# Substitutions in a minibinder against an Ancylobacter ANTAR domain-containing protein

The target is an ANTAR domain-containing protein from Ancylobacter, possibly just one domain of it: MREHDEIVDAMAISLAQSTCDLADEREVALLLLSAGYDEREIADHRRQAVRLAAASRRTDSICAGLSGGAYG

The starting design is a 94-residue minibinder: SPPTYSDVVADTLRRVRRLKREGKATRRGVRRLKRTFISRVQKVAAGAGRRAARRLAAQGASAEEIDAGVRAGFRAVMAPALRQWDKFLEILAN

Here is the predicted structure of the unmutated complex.
Amino acid sequence: MREHDEIVDAMAISLAQSTCDLADEREVALLLLSAGYDEREIADHRRQAVRLAAASRRTDSICAGLSGGAYG
Amino acid sequence: SPPTYSDVVADTLRRVRRLKREGKATRRGVRRLKRTFISRVQKVAAGAGRRAARRLAAQGASAEEIDAGVRAGFRAVMAPALRQWDKFLEILAN
Repeated sequence: MREHDEIVDAMAISLAQSTCDLADEREVALLLLSAGYDEREIADHRRQAVRLAAASRRTDSICAGLSGGAYG
Repeated sequence: SPPTYSDVVADTLRRVRRLKREGKATRRGVRRLKRTFISRVQKVAAGAGRRAARRLAAQGASAEEIDAGVRAGFRAVMAPALRQWDKFLEILAN
């Protein structure tokens, strides 16, 4: 039913958990190929997956900074 | 299986009661308990921040809107958690 949204989410998780330079289109494509996605899936979903992965990495950085503040 | 806010509060209340019952509500014991509580709530808060980021990114929000949403989501958990800690201190002082 929403298989494509699930694919984008899975791609984003793979990208966010890697050390991949999200601005490097070739590195992103190679990572996604190695994770088992085919060229069509990558072409269809790569931009949204990168956007979500960047948001995830940014979130982790923000939350780490907020958690590093003194609470006590 | 990450714990919810309610799970963390309930577990911490059990630890508060145990600390008091065992006579270990010393300054050091209370400080350690607070660190544990805050650390656990910060993980819940980060989860709230991540959910905000994913929702906003899916909606096409700007990076600035996403950052603000993450901070808001995180703080929406932490603020009541700090008030909850004050309630735990009241129990320990009794």

The binder uses helices 2 and 3 to cover a mostly helical site. In the middle, binder A46, V70, R71 and F74 sit against a patch formed by target T59, I62, C63 and L66. Binder R50, R54 and D67 form salt bridges with target D60, D9 and R58, respectively. Target R51 lies at one end of the site, and the target's terminal Y71 and G72 at the other.

All structures and binding effects here are computed rather than measured, so they may be mistaken. Each candidate is made from the best design so far, the incumbent, and compared with it.

## 1. A63D

Looking at A63D, the predicted binding verdict is favorable. The alanine, in binder helix 3, has no consistent target contact, whereas aspartate lies against target R58 and forms a salt bridge with it. The new charge pair probably outweighs the losses elsewhere, which include a hydrogen bond from the binder's A57 backbone to target R51. A63D is carried forward.

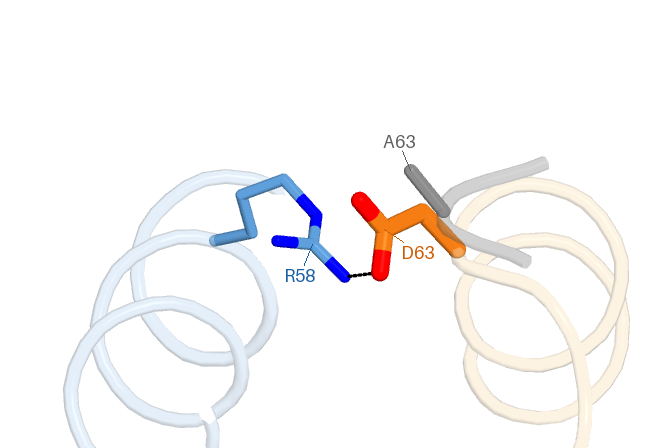
A63D beside target R58, with the old side chain in gray, the new one in orange and the target's residues in blue. In every panel, a dashed line is a polar contact in that particular model; the discussion ignores those that don't recur across predictions.

## 2. F74K

The thing to know about F74K is that it is predicted to weaken the interaction severely. The phenylalanine in helix 3 nestles against target C63, L66 and Y71. With lysine, the complex cannot be modelled reliably. A plausible cause is the cost of putting a flexible, charged side chain into a largely nonpolar patch. F74 stays.

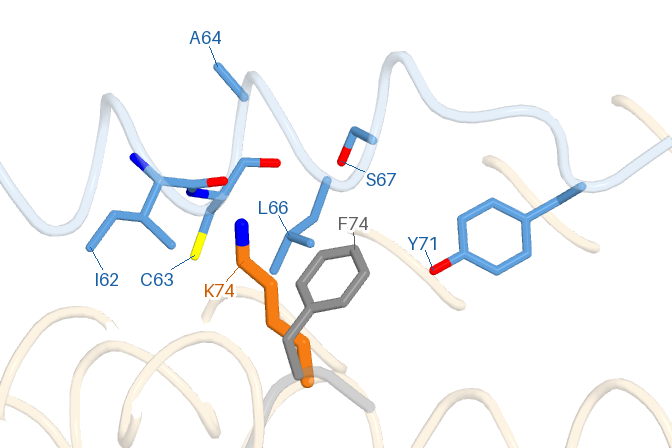
F74K laid onto the earlier design's pose, with target I62, C63, A64, L66, S67 and Y71.

## 3. F74H

Predicted binding after F74H is worse than the incumbent's. Histidine still reaches target C63 and L66 but loses target Y71. Its smaller, more polar ring seems to do only part of phenylalanine's job, and the candidate is dropped.

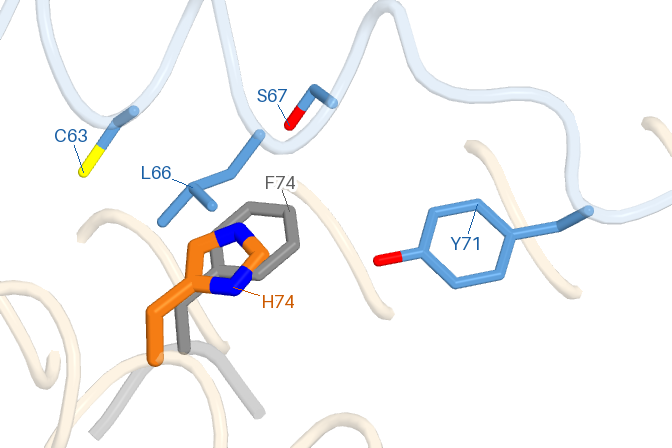
F74H with target C63, L66, S67 and Y71.

## 4. F74M

Set against the incumbent, the F74M variant is predicted to bind far worse. The ring that meets target C63, L66 and Y71 is gone, and no dependable bound arrangement emerges. Since methionine is nonpolar yet suffers more than histidine, the patch appears to want a flat aromatic shape as well as hydrophobicity. Phenylalanine is retained.

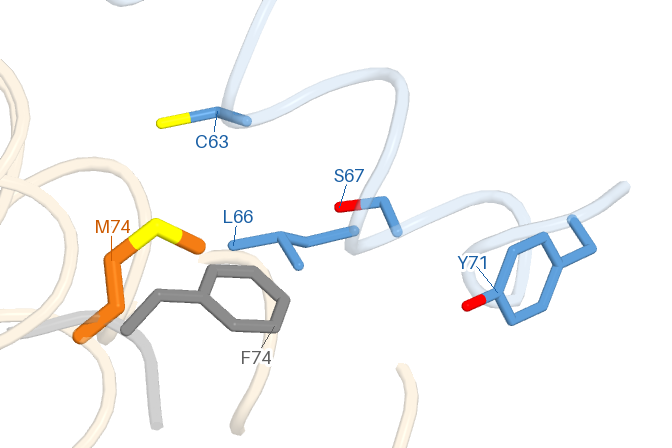
F74M near target C63, L66, S67 and Y71.

## 5. R71L

The short version for R71L: likely worse binding. The binder's helix 3 arginine rests on target I62 and L66, a reminder that its long side chain offers packing surface as well as charge. Leucine touches only L66, though that difference alone may not account for the result. The arginine stays.

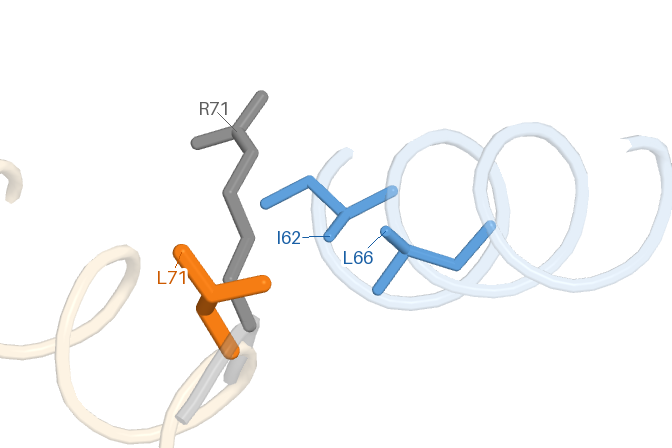
R71L with target I62 and L66.

## 6. K34R

With K34R present, the binder's hold on the target is expected to stay about the same. The helix 2 lysine leans on target G72, while arginine instead hydrogen bonds to the backbone of target Y71. This looks like an even trade at the target's tail, and it is not adopted.

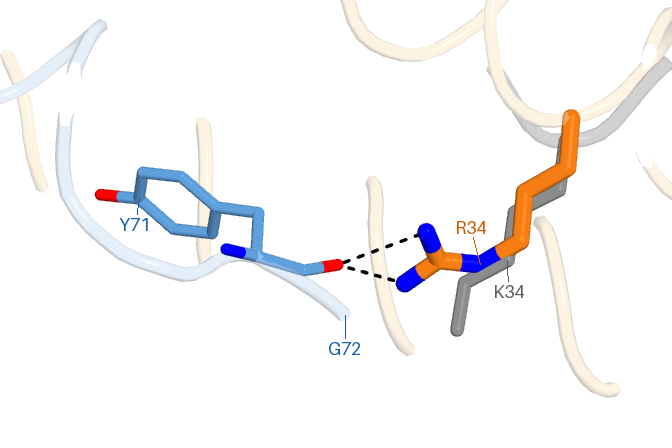
K34R beside target Y71 and G72.

## 7. M78L

For M78L, the computed binding verdict is neutral. Methionine in helix 3 touches target Y71, but the shorter, branched leucine makes no lasting contact. Binder L82 also loses that tyrosine, while binder D67 gains packing against target R58. Either these contacts with the tail are worth little or the gain offsets them. M78 remains.

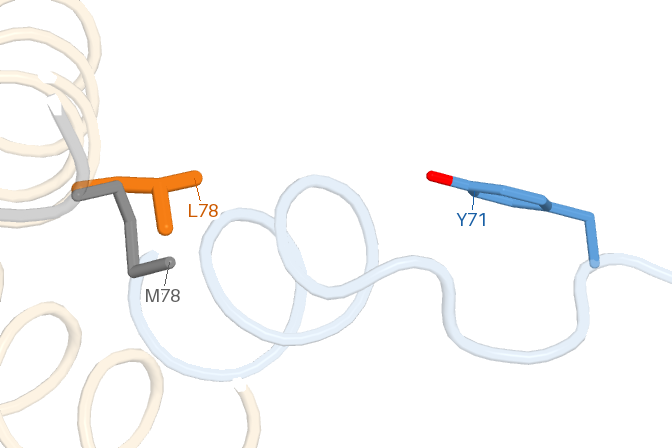
M78L next to target Y71.

## 8. A57F

What matters about A57F is that it greatly strengthens the modelled interaction. The helix 2 alanine only grazes target L52, whereas phenylalanine lies against target Q48, R51 and L52. The ring probably fills space left empty by the methyl group, covering the leucine and the carbon-rich parts of its polar neighbors. A57F joins A63D in the incumbent.

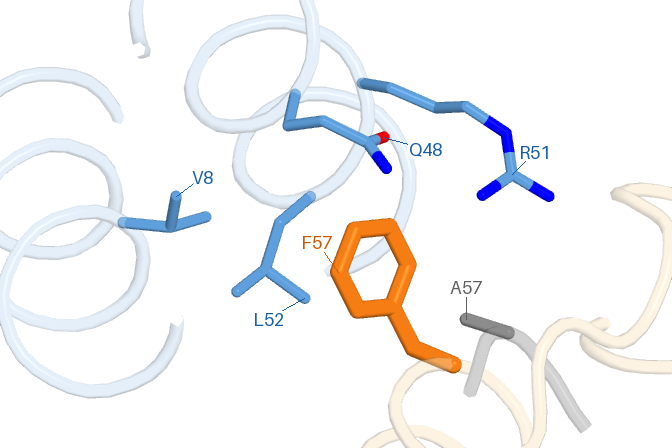
A57F with target V8, Q48, R51 and L52.

## 9. D63E

After D63E, computed binding is worse than the incumbent's. In the current design, binder D63 forms salt bridges with both target R51 and R58. Glutamate keeps only R58, and the binder's A61 backbone loses its hydrogen bond to R51. The charge is unchanged, so the extra methylene presumably spoils the fit between the arginines. D63 stays.

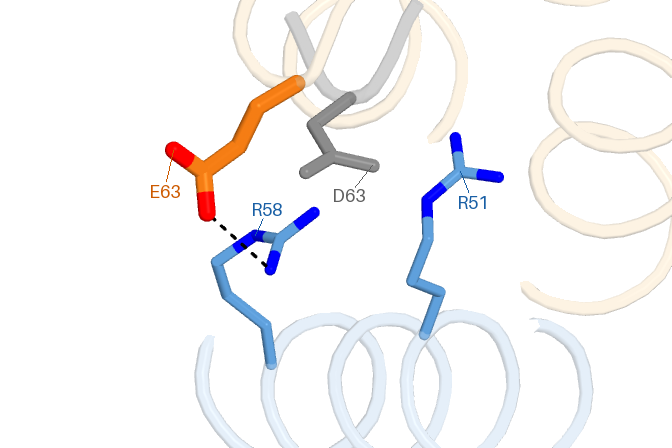
D63E with target R51 and R58.

## 10. D67A

Compared with the incumbent, the D67A variant is judged worse in predicted binding. This helix 3 aspartate contacts target R58 and I62 and pairs with the arginine's charge, while alanine merely brushes I62. Binder A61 and D63 also lose their bonds to target R51, suggesting that D67 helps steady a wider polar network. The substitution is rejected.

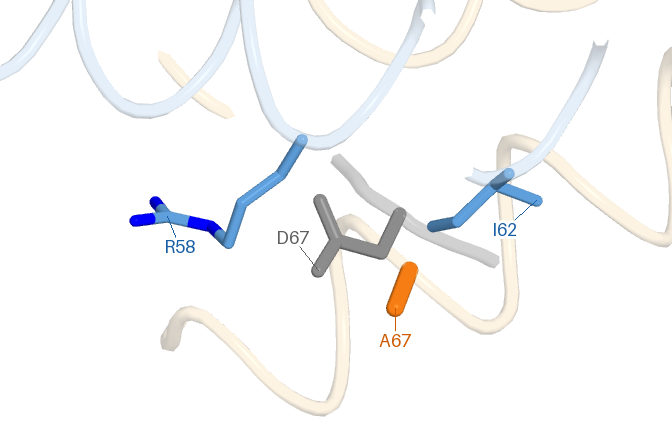
D67A beside target R58 and I62.

## 11. K34Y

In short, K34Y likely brings no change in predicted binding. Here the lysine hydrogen bonds to the backbone of target Y71 and touches target G72. Tyrosine keeps the hydrogen bond without the G72 contact, and binder F74 picks up target Y71. The position seems tolerant of quite different hydrogen bond donors, and K34 stays.

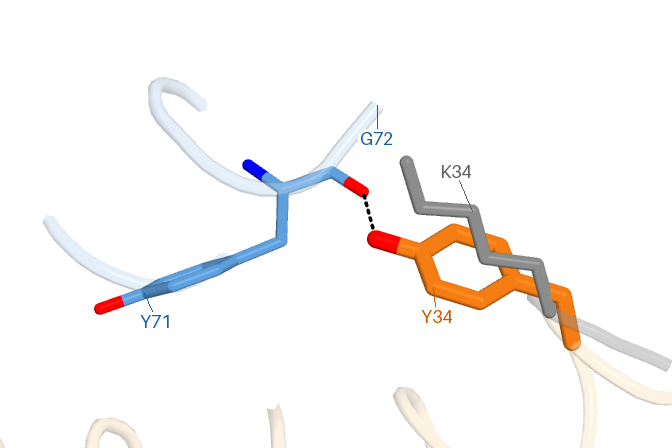
K34Y with target Y71 and G72.

## 12. S62W

With S62W in place, the binder's modelled grip holds about steady. Serine, in the loop between helices 2 and 3, scarcely reaches target R51, and tryptophan does no more. Added bulk apparently earns nothing unless it finds a surface to cover. The incumbent is unchanged.

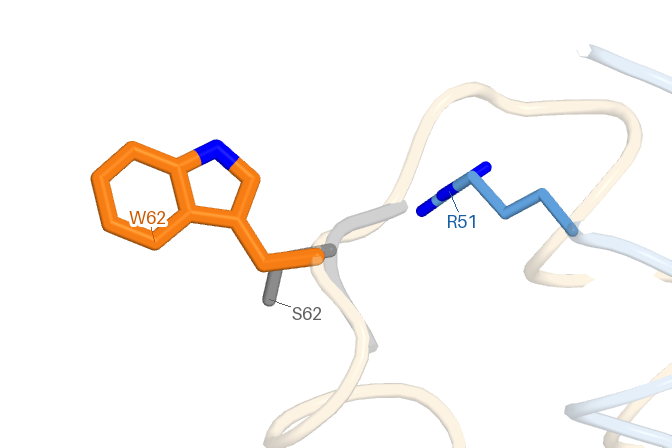
S62W near target R51.

## 13. D67M

Looking at D67M, the predicted effect on binding is unfavorable. Methionine preserves the packing against target R58 and I62 but cannot form the salt bridge, and binder D63 loses its own packing against R58. Together with the alanine result, this points to the negative charge as the useful feature. D67 is kept.

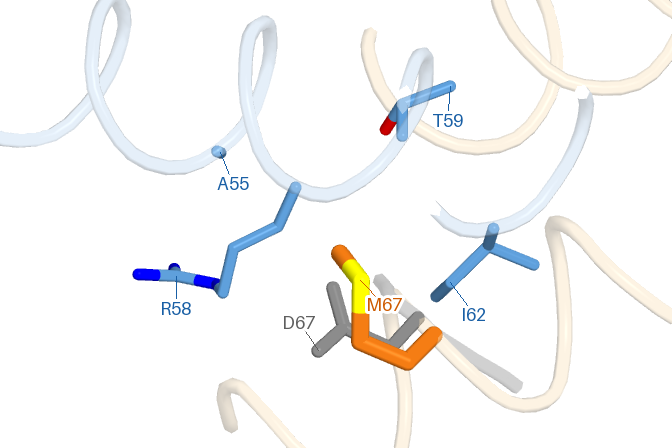
D67M with target A55, R58, T59 and I62.

## 14. R71V

The thing to know about R71V is that it leaves the predicted interaction about where it is. Valine keeps target L66 and gives up target I62, just as leucine does in candidate 5. The contacts therefore do not explain why only leucine fares worse, although the incumbents also differ between those comparisons. R71V is not carried forward.

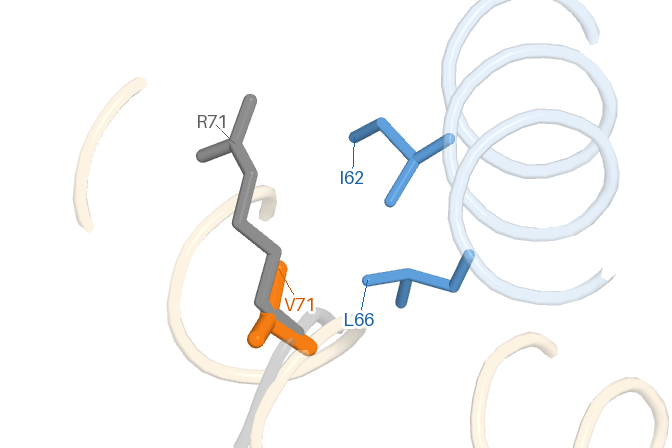
R71V beside target I62 and L66.

## 15. A46V

Modelled binding after A46V is on par with the incumbent's. At this helix 2 position, both alanine and valine sit against target C63. The larger side chain finds no new partner, and binder R50 loses its contact with target T59. There seems to be room for valine but no net reward, so A46 stays.

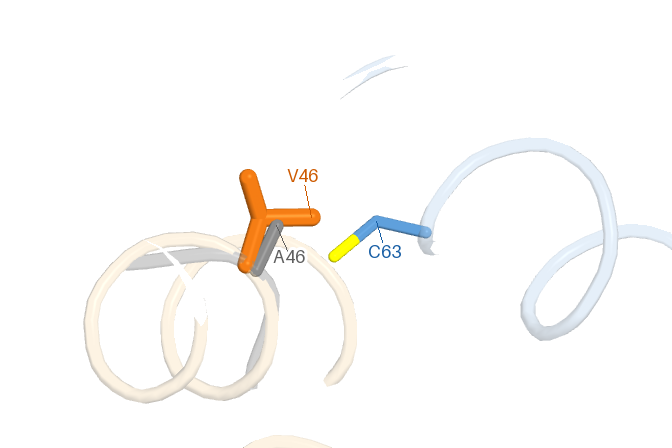
A46V next to target C63.

## 16. D63Y

Weighed against the incumbent, the D63Y variant comes out worse in computed binding. Tyrosine lies on target A55 and R58 but forfeits the salt bridges to target R51 and R58. As with glutamate, the hydrogen bond from binder A61 to R51 disappears too. The new packing apparently cannot repay those polar losses, and D63 remains.

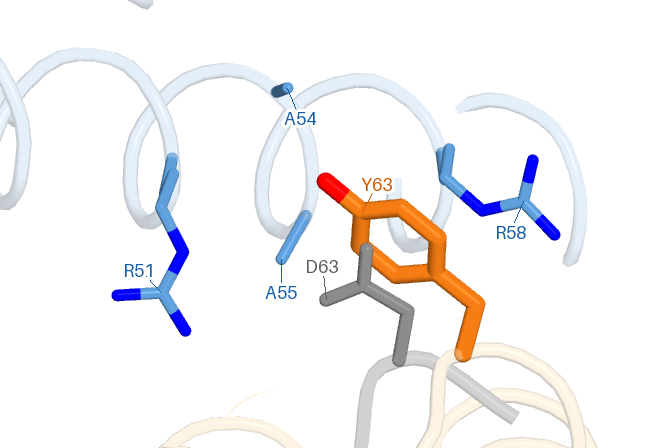
D63Y with target R51, A54, A55 and R58.

## 17. A53M

The short version for A53M: better predicted binding. The helix 2 alanine hardly meets target T59, while methionine extends onto target A55 and S56. Binder R50 trades its T59 contact for hydrogen bonds to the side chain and backbone of S56, and target Y71 gains binder R75 while losing binder I38. The benefit may come from the added packing, these accompanying shifts, or both. A53M is carried forward.

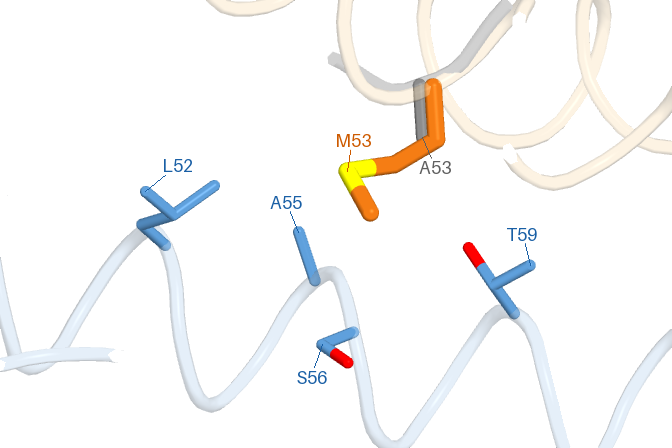
A53M with target L52, A55, S56 and T59.

## 18. R71H

Given R71H, the binder's hold is expected to remain much the same. Like arginine, histidine contacts target I62 and L66, although binder R50 loses its hydrogen bond to the backbone of target S56. A full positive charge seems unnecessary at this position, but with no gain the incumbent stands.

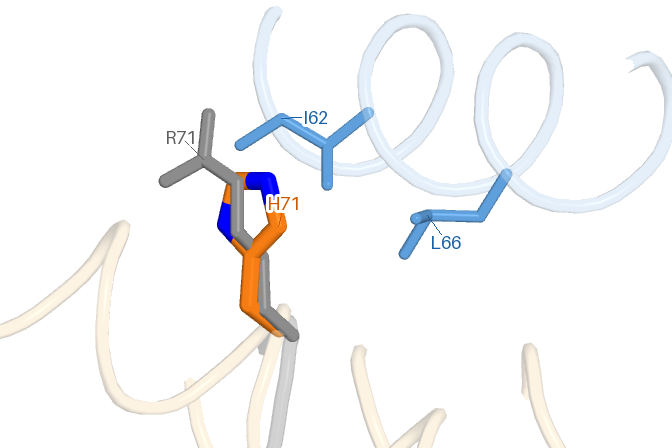
R71H near target I62 and L66.

## The best design and what the target wants

The best design carries A53M + A57F + D63 in place of the starting A53, A57 and A63, that is, A53M + A57F + A63D: SPPTYSDVVADTLRRVRRLKREGKATRRGVRRLKRTFISRVQKVAAGAGRRAMRRLFAQGASDEEIDAGVRAGFRAVMAPALRQWDKFLEILAN

It is predicted to bind far better than the start, and its interface is modelled with confidence.

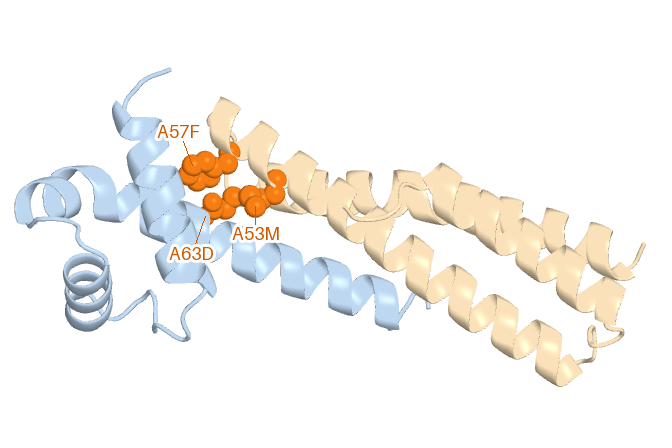
The whole final complex, with the target in pale blue, the binder in pale orange and the side chains that differ from the start as orange spheres.

The predictions favor phenylalanine at binder position 74, over target C63, L66, S67 and Y71, and at position 57, against target R51 and L52. These positions show the largest effects. Methionine at binder position 53 adds useful reach to target A55 and S56, beside the hydrogen bonds made by binder R50.

Around target R51 and R58, the predictions favor aspartate at binder positions 63 and 67. Length appears to matter along with charge at 63, where even glutamate falls short, and at 67 packing alone does not seem to replace the salt bridge.

The changes to avoid, on this evidence, are replacing F74, especially with a side chain that lacks a ring, and giving up either aspartate. Binder position 71 accepts valine or histidine, though leucine is disfavored. The substitutions tried at 34, 46, 62 and 78 make little predicted difference. Extra size pays best where a small residue only skims the target and a larger one can cover new surface without sacrificing a salt bridge.